# Fitting a nanobody to a DUF3783 protein

How can a binder cover greasy side chains without stranding the charges beside them? That is the problem posed by this largely helical site on a DUF3783 domain-containing protein from unclassified Bacteroides. Burying nonpolar surface is generally favorable, but polar groups that lose water need new partners.

Target sequence: MKEVLLYNLNNEKGKRIREVCASLSVSCRDITPADYLETIGALAGIVGYPRRHTPAGPAFGEEMMIFCDFNSDDIYNFLSRSKAAGIAPVHLKAALTPHNVQWNSLQIREELLKEHAAMNGGSAK

Starting nanobody: QVQLVESGGGLVQAGGSLRLSCAASESTLSIFAMGWFRQAPGPEREFVATIEISSGRTYYRNSVKGRFTISRDNAKNTVYLQMNNMKPEDTAVYYCAAQRFLPGFEESDFSYWGQGTQVTVSS

The predicted pose of the binder on its target:
């Protein structure tokens, strides 16, 4: 099912984002450090990715969103609704793929940070 | 770093067809979406088409729907744009683009770009 995993958004901004999720009938939930070392597939409830009851991972400060079972239209609609509602962008965003479904939250964060830095440093736009 | 190499550009008569190819330097399975933008004389690259690598879902600019078809061959790490019934307004430099994590339909949504291939449609 379509779901948005939210990181470091247990606040007023996150409330606004959860309202957008509700308006689109999309599930959303907050992920805490207790779950950071589980695979994203386990957090999304995907068959073949059981929870392993890992220890908590280290906390981080960045806001992040992971879109589970979203296609390009779904993500476009979500981001457009968020922008229309005046919600400031969340800079770390990823769609769940067969490649990254086996990663944990810290691994996805690290790769998003690398890609975000490369775009800012290599491309003017 | 994903490197993208386009091929297949050239000159074609109005009503004719061309097929563009874009080969990726690494497995396309690590990429969420690949697609094509084009730039006619002027400042902006405009969206043409994208394909989600895993699902095969395709998205098109309205002006090319029914004439252009995007496809992928993941075994060859390659995406194709079949352009049929071409018109003079299709004349542009065509760029392959890729995004690993988050799809989009605008130039700023794509992190990796090819060098471009010229397509010219004569009347």
């Amino acid at each position: 099912m379509k779901e948005v995993l939210l990181y470091n958004l247990n606040n007023e901004k996150g409330k606004r984002i959860r309202e957008v999720c509700a308006s689109l009938s999309v599930s959303c939930r907050d992920i805490t450090p207790a779950d950071y070392l589980e695979t994203i597939g386990a957090l999304a409830g995907i068959v073949g990715y059981p929870r392993r009851h890992t220890p908590a991972g280290p906390a981080f400060g960045e806001e992040m969103m992971i879109f589970c079972d979203f296609n390009s239209d779904d993500i476009y609609n979500f981001l457009s609704r968020s922008k229309a509602a005046g919600i400031a962008p969340v800079h770390l965003k990823a769609a769940l793929t067969p490649h990254n479904v086996q990663w944990n939250s810290l691994q996805i964060r690290e790769e998003l940070l690398k890609e975000h830095a490369a775009m800012n440093g290599g491309s003017a736009k | 770093q994903v490197q993208l190499v386009e091929s297949g550009g050239g000159l074609v008569q109005a009503g004719g067809s061309l097929r563009l190819s874009c080969a990726a330097s690494e497995s396309t399975l690590s990429i969420f979406a690949m697609g094509w933008f084009r730039q006619a004389p002027g400042p902006e690259r405009e969206f043409v088409a994208t394909i989600e690598i895993s699902s095969g879902r395709t998205y098109y600019r309205n002006s090319v729907k029914g004439r252009f078809t995007i496809s992928r061959d993941n075994a060859k790490n390659t995406v194709y744009l079949q352009m049929n019934n071409m018109k003079p307004e299709d004349t542009a430099v065509y760029y392959c683009a890729a995004q690993r994590f988050l799809p989009g339909f605008e130039e700023s949504d794509f992190s990796y770009w090819g060098q471009g291939t010229q397509v010219t449609v004569s009347s």

Numbering is sequential along each chain and follows no antibody scheme. The structures and binding effects, however plausible, are computed rather than measured. Each mutant is made from, and compared with, the working design, the best so far.

## S111N

Problem. Binder Ser111, in CDR3, hydrogen-bonds to target Glu115 and lies against Met119. What is the expected binding outcome of S111N?

Solution. Binding is predicted to improve, and S111N is kept. Asn111 touches only target Met119, while binder Tyr112 takes over the hydrogen bond to Glu115. That exchange of partners may account for the gain.

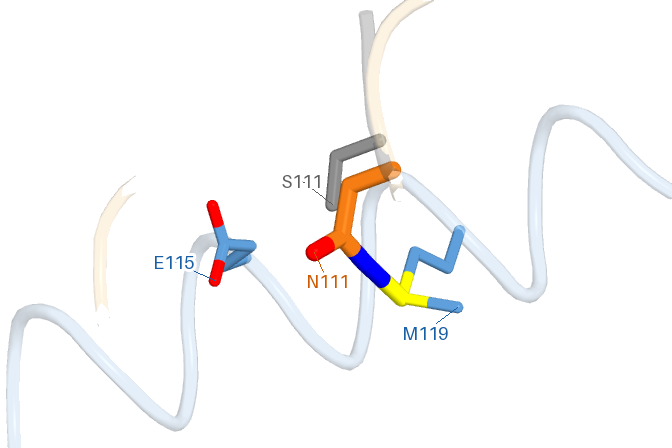
S111N beside target Glu115 and Met119, with the old side chain gray, the new one orange and target residues blue. Here and below, any dashes link polar atoms that lie close in one sampled model; the discussion ignores those that don't recur across predictions.

## Y59F, N111D and Y112L

Problem. Binder Tyr59, in CDR2, hydrogen-bonds to the backbone of target Ser72. In CDR3, Asn111 touches target Met119 and Tyr112 bonds to Glu115. Is this combination expected to enhance or reduce affinity?

Solution. It is expected to reduce affinity greatly, and no reliable pose emerges. Removing both hydroxyls and adding an acid near target Glu115 could each hurt, but their effects cannot be separated.

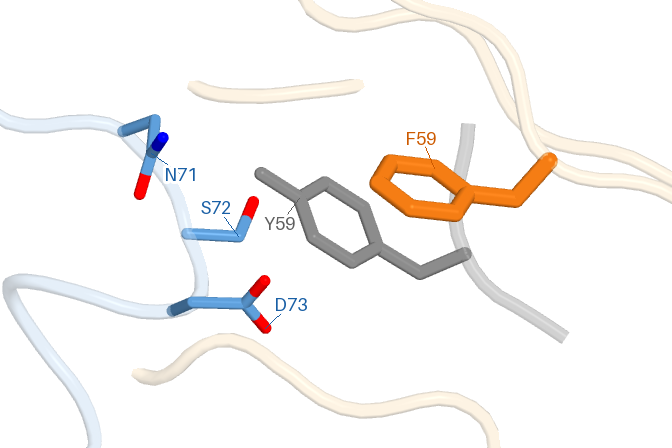
Y59F beside target Asn71, Ser72 and Asp73.

## Y59E, F101Y and F105T

Problem. Binder Tyr59 contacts target Ser72 and Asp73. In CDR3, Phe101 sits among target Ala94, Trp103, Glu111, Leu112 and Glu115, while Phe105 meets Ser72 and Tyr76. Is this mutant expected to keep, gain or lose binding?

Solution. It is predicted to lose heavily and cannot be placed with confidence. Possible causes include an acid near target Asp73, a buried hydroxyl and lost aromatic packing.

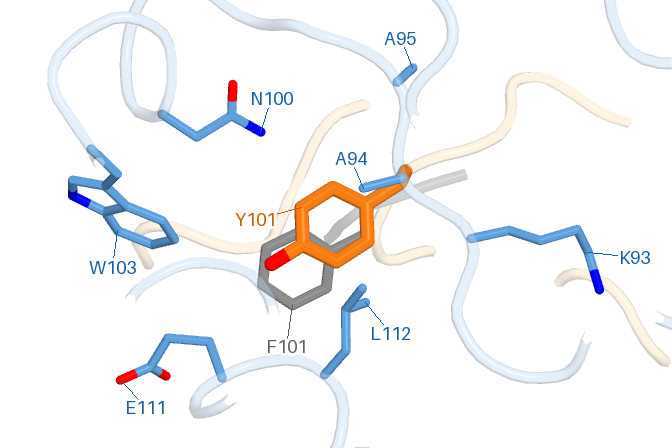
F101Y, laid onto the earlier design's pose, near target Ala94, Trp103, Glu111 and Leu112.

## A33N, F101M and L102V

Problem. Binder Ala33, in CDR1, makes no steady contact. Phe101 lies by target Trp103 and shares a backbone hydrogen bond with Ala95, while binder Leu102 covers target Phe67, Ile75, Lys93 and Ala94. Should these mutations be avoided?

Solution. No, predicted binding rises, and all three enter the working design. The pose shifts: Met101 keeps the backbone bond and reaches target Ile108, Val102 moves to Glu115, and Asn33 grazes Ser72. Binder Pro103 now covers the patch Leu102 vacates, and binder Leu29 gains contact with target Pro98 and a backbone bond to His99. The whole rearrangement may be responsible, so no single mutation earns the credit here.

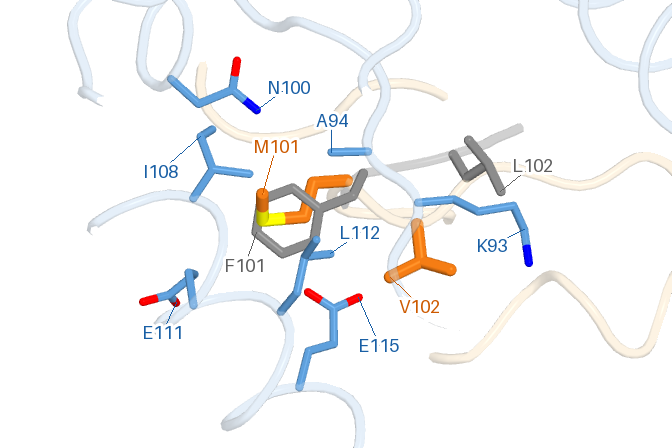
F101M and L102V near target Lys93, Ile108, Leu112 and Glu115.

## F110Y

Problem. Binder Phe110, in CDR3, has no lasting contact with the target. What is the expected binding outcome of F110Y?

Solution. Predicted binding is diminished, so Phe110 stays. Tyrosine makes no steady contact either, and the interface contacts do not explain the loss.

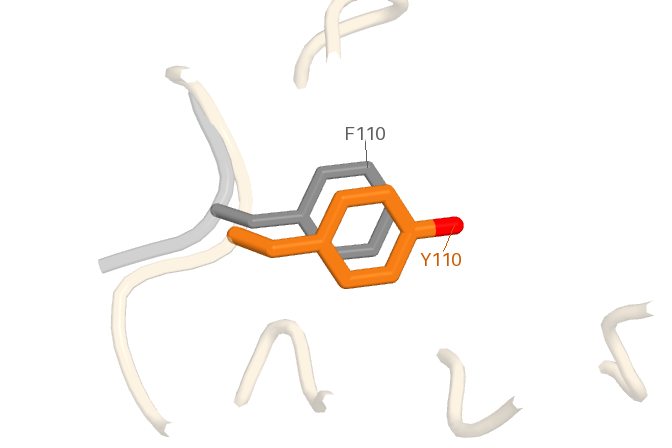
F110Y, with no target residue close enough to draw.

## R100F

Problem. Binder Arg100, in CDR3, forms salt bridges with target Glu111 and Glu115. Is R100F expected to enhance or reduce affinity?

Solution. A sharp reduction is expected, with no dependable pose. The likely reason is that an uncharged ring cannot replace arginine as a partner for the carboxylates.

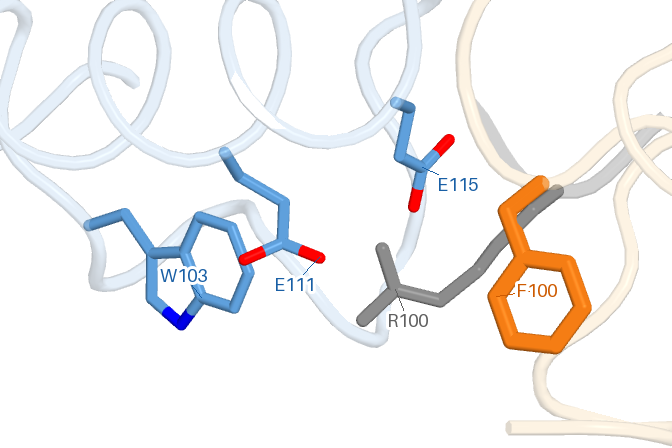
R100F near target Trp103, Glu111 and Glu115.

## M101F

Problem. Binder Met101 nestles among target Trp103, Ile108, Glu111 and Leu112. Is the M101F mutant expected to keep, gain or lose binding?

Solution. It is predicted to lose binding. Phe101 keeps the backbone bond to target Ala95 but touches Ala94 instead of Ile108. Binder Leu29 and Phe105 also lose packing against target His99 and Ser80, respectively. In this background, flexible methionine seems to fit better than a rigid ring.

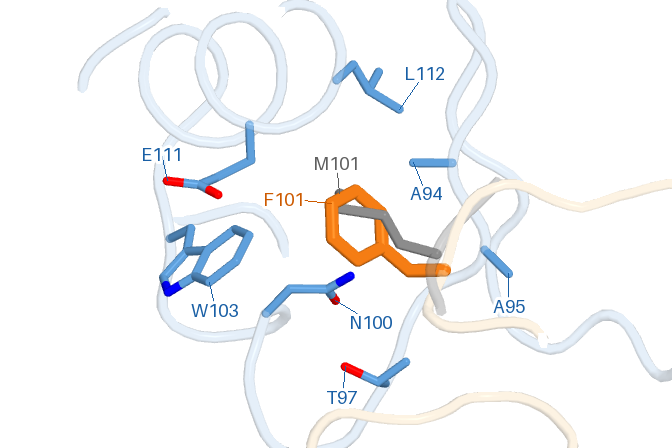
M101F among target Ala94, Ala95, Trp103, Glu111 and Leu112.

## M101F, P103K and F105R

Problem. Binder Met101 bonds to target Ala95, Pro103 covers the patch around target Phe67 and Ile75, and Phe105 rests on target Tyr76, Leu79 and Ser80. Should this combination be avoided?

Solution. Yes, predicted binding drops steeply. The pose shifts, Lys103 moves to target Met119, and the backbone bonds to target Ala95 and His99 disappear. Arg105 gains a salt bridge with target Asp73 and a hydrogen bond to Ser72, apparently too little to repay the lost bonds and nonpolar packing.

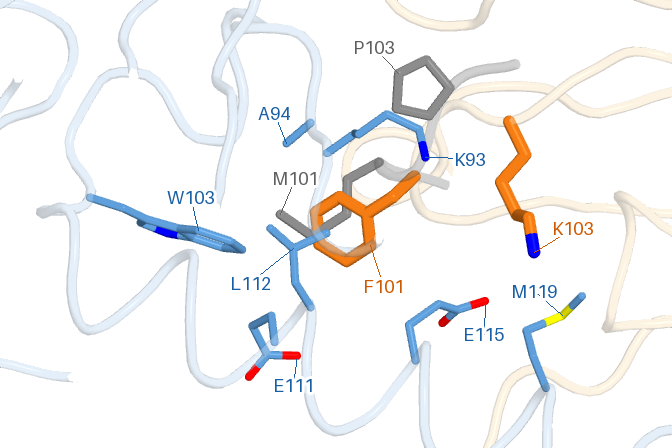
M101F and P103K near target Ala94, Leu112, Glu115 and Met119.

## R100D

Problem. Binder Arg100 pairs its positive charge with target Glu111 and Glu115. What is the expected binding outcome of R100D?

Solution. Predicted binding is greatly diminished. Asp100 puts a negative charge near both glutamates, probably adding repulsion to the cost of the missing salt bridges.

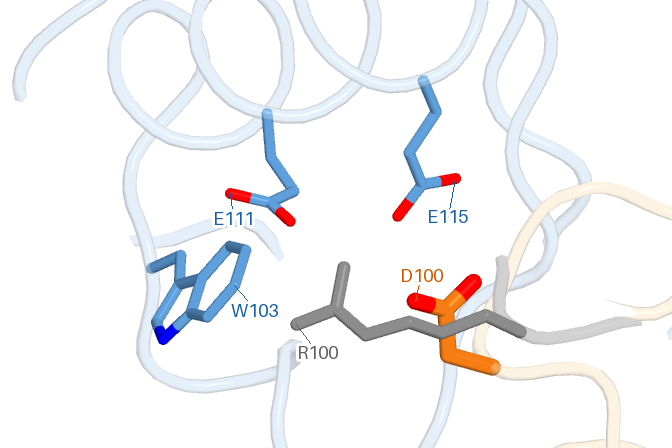
R100D near target Trp103, Glu111 and Glu115.

## R100N

Problem. Here a neutral amide replaces binder Arg100 opposite the same target glutamates. Is R100N expected to enhance or reduce affinity?

Solution. It is expected to reduce affinity greatly. Asn100 hydrogen-bonds to target Glu115, but the salt bridges are gone, as is the one between binder Arg57 and target Asp73. A neutral hydrogen bond appears to be a poor substitute for charge pairing.

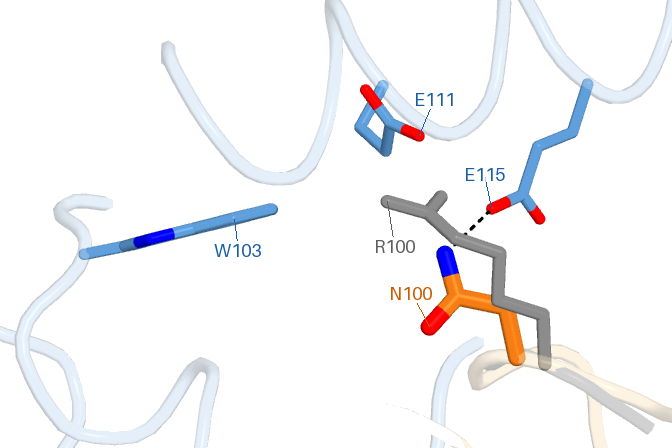
R100N near target Trp103, Glu111 and Glu115.

## R100L

Problem. Besides pairing charges, binder Arg100 lies against target Glu111 and Glu115. Is the aliphatic R100L mutant expected to keep, gain or lose binding?

Solution. A large loss is predicted. Leu100 only brushes target Thr97 and Glu115, and binder Leu29 leaves Pro98 and His99. Aromatic, acidic, amide and aliphatic replacements all fare badly, suggesting that this position needs arginine's charge and reach.

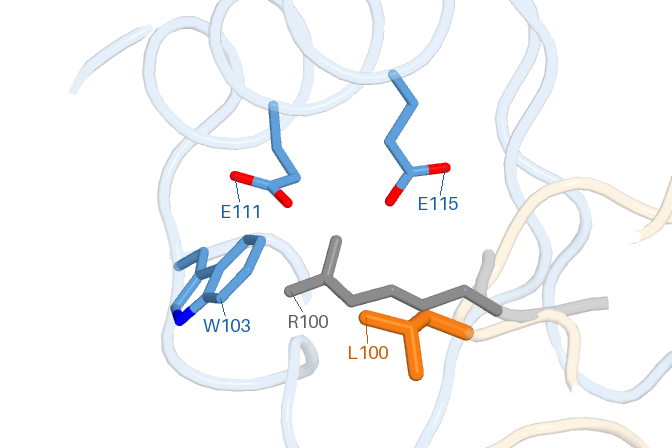
R100L near target Trp103, Glu111 and Glu115.

## G104E

Problem. Binder Gly104, in CDR3, lightly touches target Ile75 and Leu79. Should G104E be avoided?

Solution. Yes, predicted binding falls sharply. Glu104 merely grazes target His116, binder Pro103 and Phe105 lose target Ala95 and Tyr76, and binder Arg57 loses its salt bridge. The loop may need glycine's small size or backbone freedom to seat its neighbors.

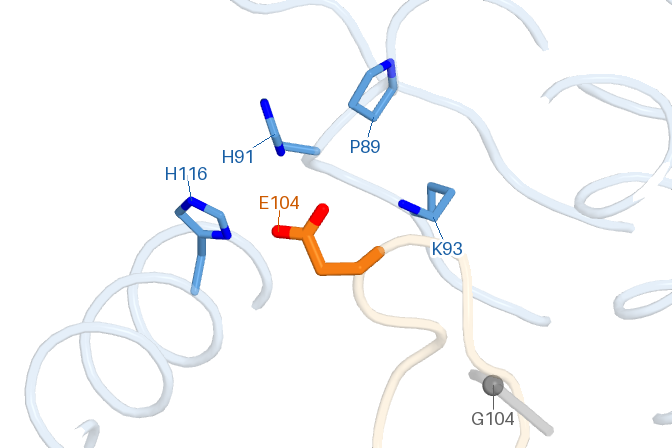
G104E, with the old binder laid onto the new pose, near target Pro89, His91, Lys93 and His116.

## F32L

Problem. Binder Phe32, in CDR1, rests against target Ile75 and Ala95. What is the expected binding outcome of F32L?

Solution. Weaker binding is predicted. Leu32 keeps target Ala95 but trades Ile75 for Thr97, and binder Leu29 loses Pro98 and His99. Gains elsewhere, including a hydrogen bond from binder Asn111 to target Glu115, do not compensate. The larger ring may help position CDR1.

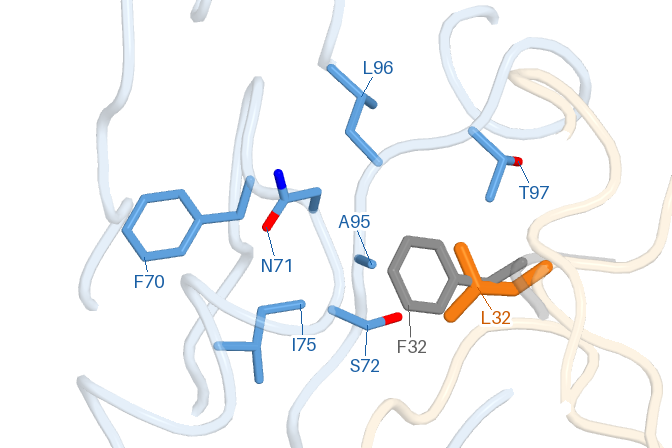
F32L near target Ile75, Ala95 and Thr97.

## V102I

Problem. Binder Val102 contacts only target Glu115. Is V102I expected to enhance or reduce affinity?

Solution. It is expected to enhance affinity, and Ile102 joins the working design. It retains target Glu115 and adds Leu112 and His116. The extra methylene probably fills space beyond valine's reach while preserving its branched shape.

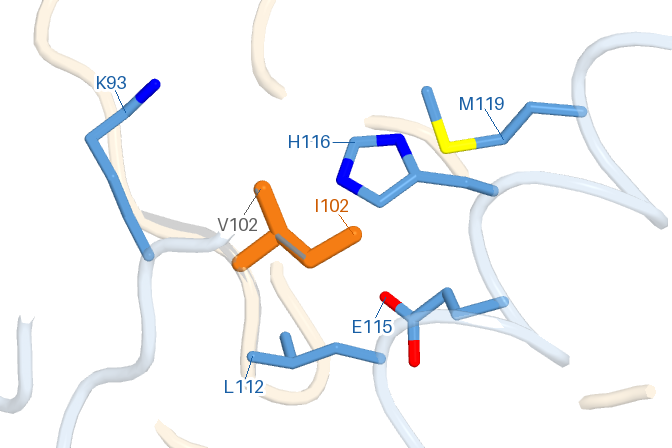
V102I beside target Leu112, Glu115 and His116.

## M101F, I102L and N111S

Problem. Binder Met101 reaches target Ile108, Ile102 lies along target Leu112, Glu115 and His116, and Asn111 touches Met119. With the starting residues restored here, is the mutant expected to keep, gain or lose binding?

Solution. It is predicted to lose heavily. The pose shifts, Leu102 returns to target Phe67 and Ile75, Phe101 misses Ile108, and Ser111 again bonds to Glu115. Binder Leu29 and Tyr59 lose their hydrogen bonds to the target backbone. This mutant differs from the start only by A33N, so that mutation alone seems unable to sustain the newer arrangement.

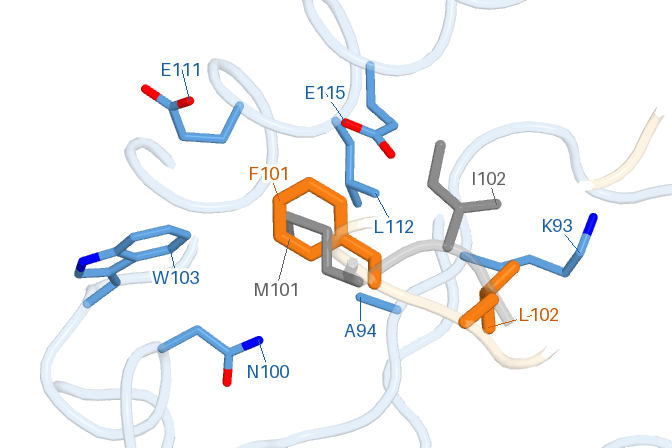
M101F and I102L near target Lys93, Ala94, Trp103 and Leu112.

## What the target asks of a binder

The best design carries A33N, F101M, L102I and S111N. It is predicted to bind far better than the start, with a confidently modelled interface.

Final sequence: QVQLVESGGGLVQAGGSLRLSCAASESTLSIFNMGWFRQAPGPEREFVATIEISSGRTYYRNSVKGRFTISRDNAKNTVYLQMNNMKPEDTAVYYCAAQRMIPGFEESDFNYWGQGTQVTVSS

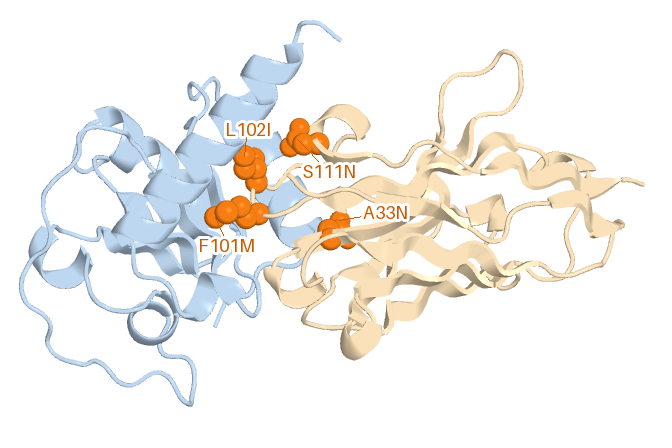
The final complex, with the target pale blue, the binder pale orange and side chains that differ from the start as orange spheres.

The predictions favor a CDR3 that combines charge pairing with close nonpolar packing. Arg100 bridges target Glu111 and Glu115, flexible Met101 reaches Ile108 while its backbone bonds to Ala95, and Ile102 fits against Leu112 and His116. Binder Pro103 and Phe105 cover nonpolar surface, with glycine preferred between them.

Elsewhere in the binder, they favor phenylalanine at 32 and 110 and asparagine at 111. Binder Leu29, Glu52 and Tyr59 supply modelled hydrogen bonds and Arg57 a salt bridge, though none is tested alone.

They argue against removing the positive charge at 100, placing glutamate at 104, shrinking Phe32 to leucine or restoring phenylalanine at 101. Charges at 103 and 105 and loss of the tyrosines at 59 and 112 also look unfavorable, although that evidence comes only from combined mutations.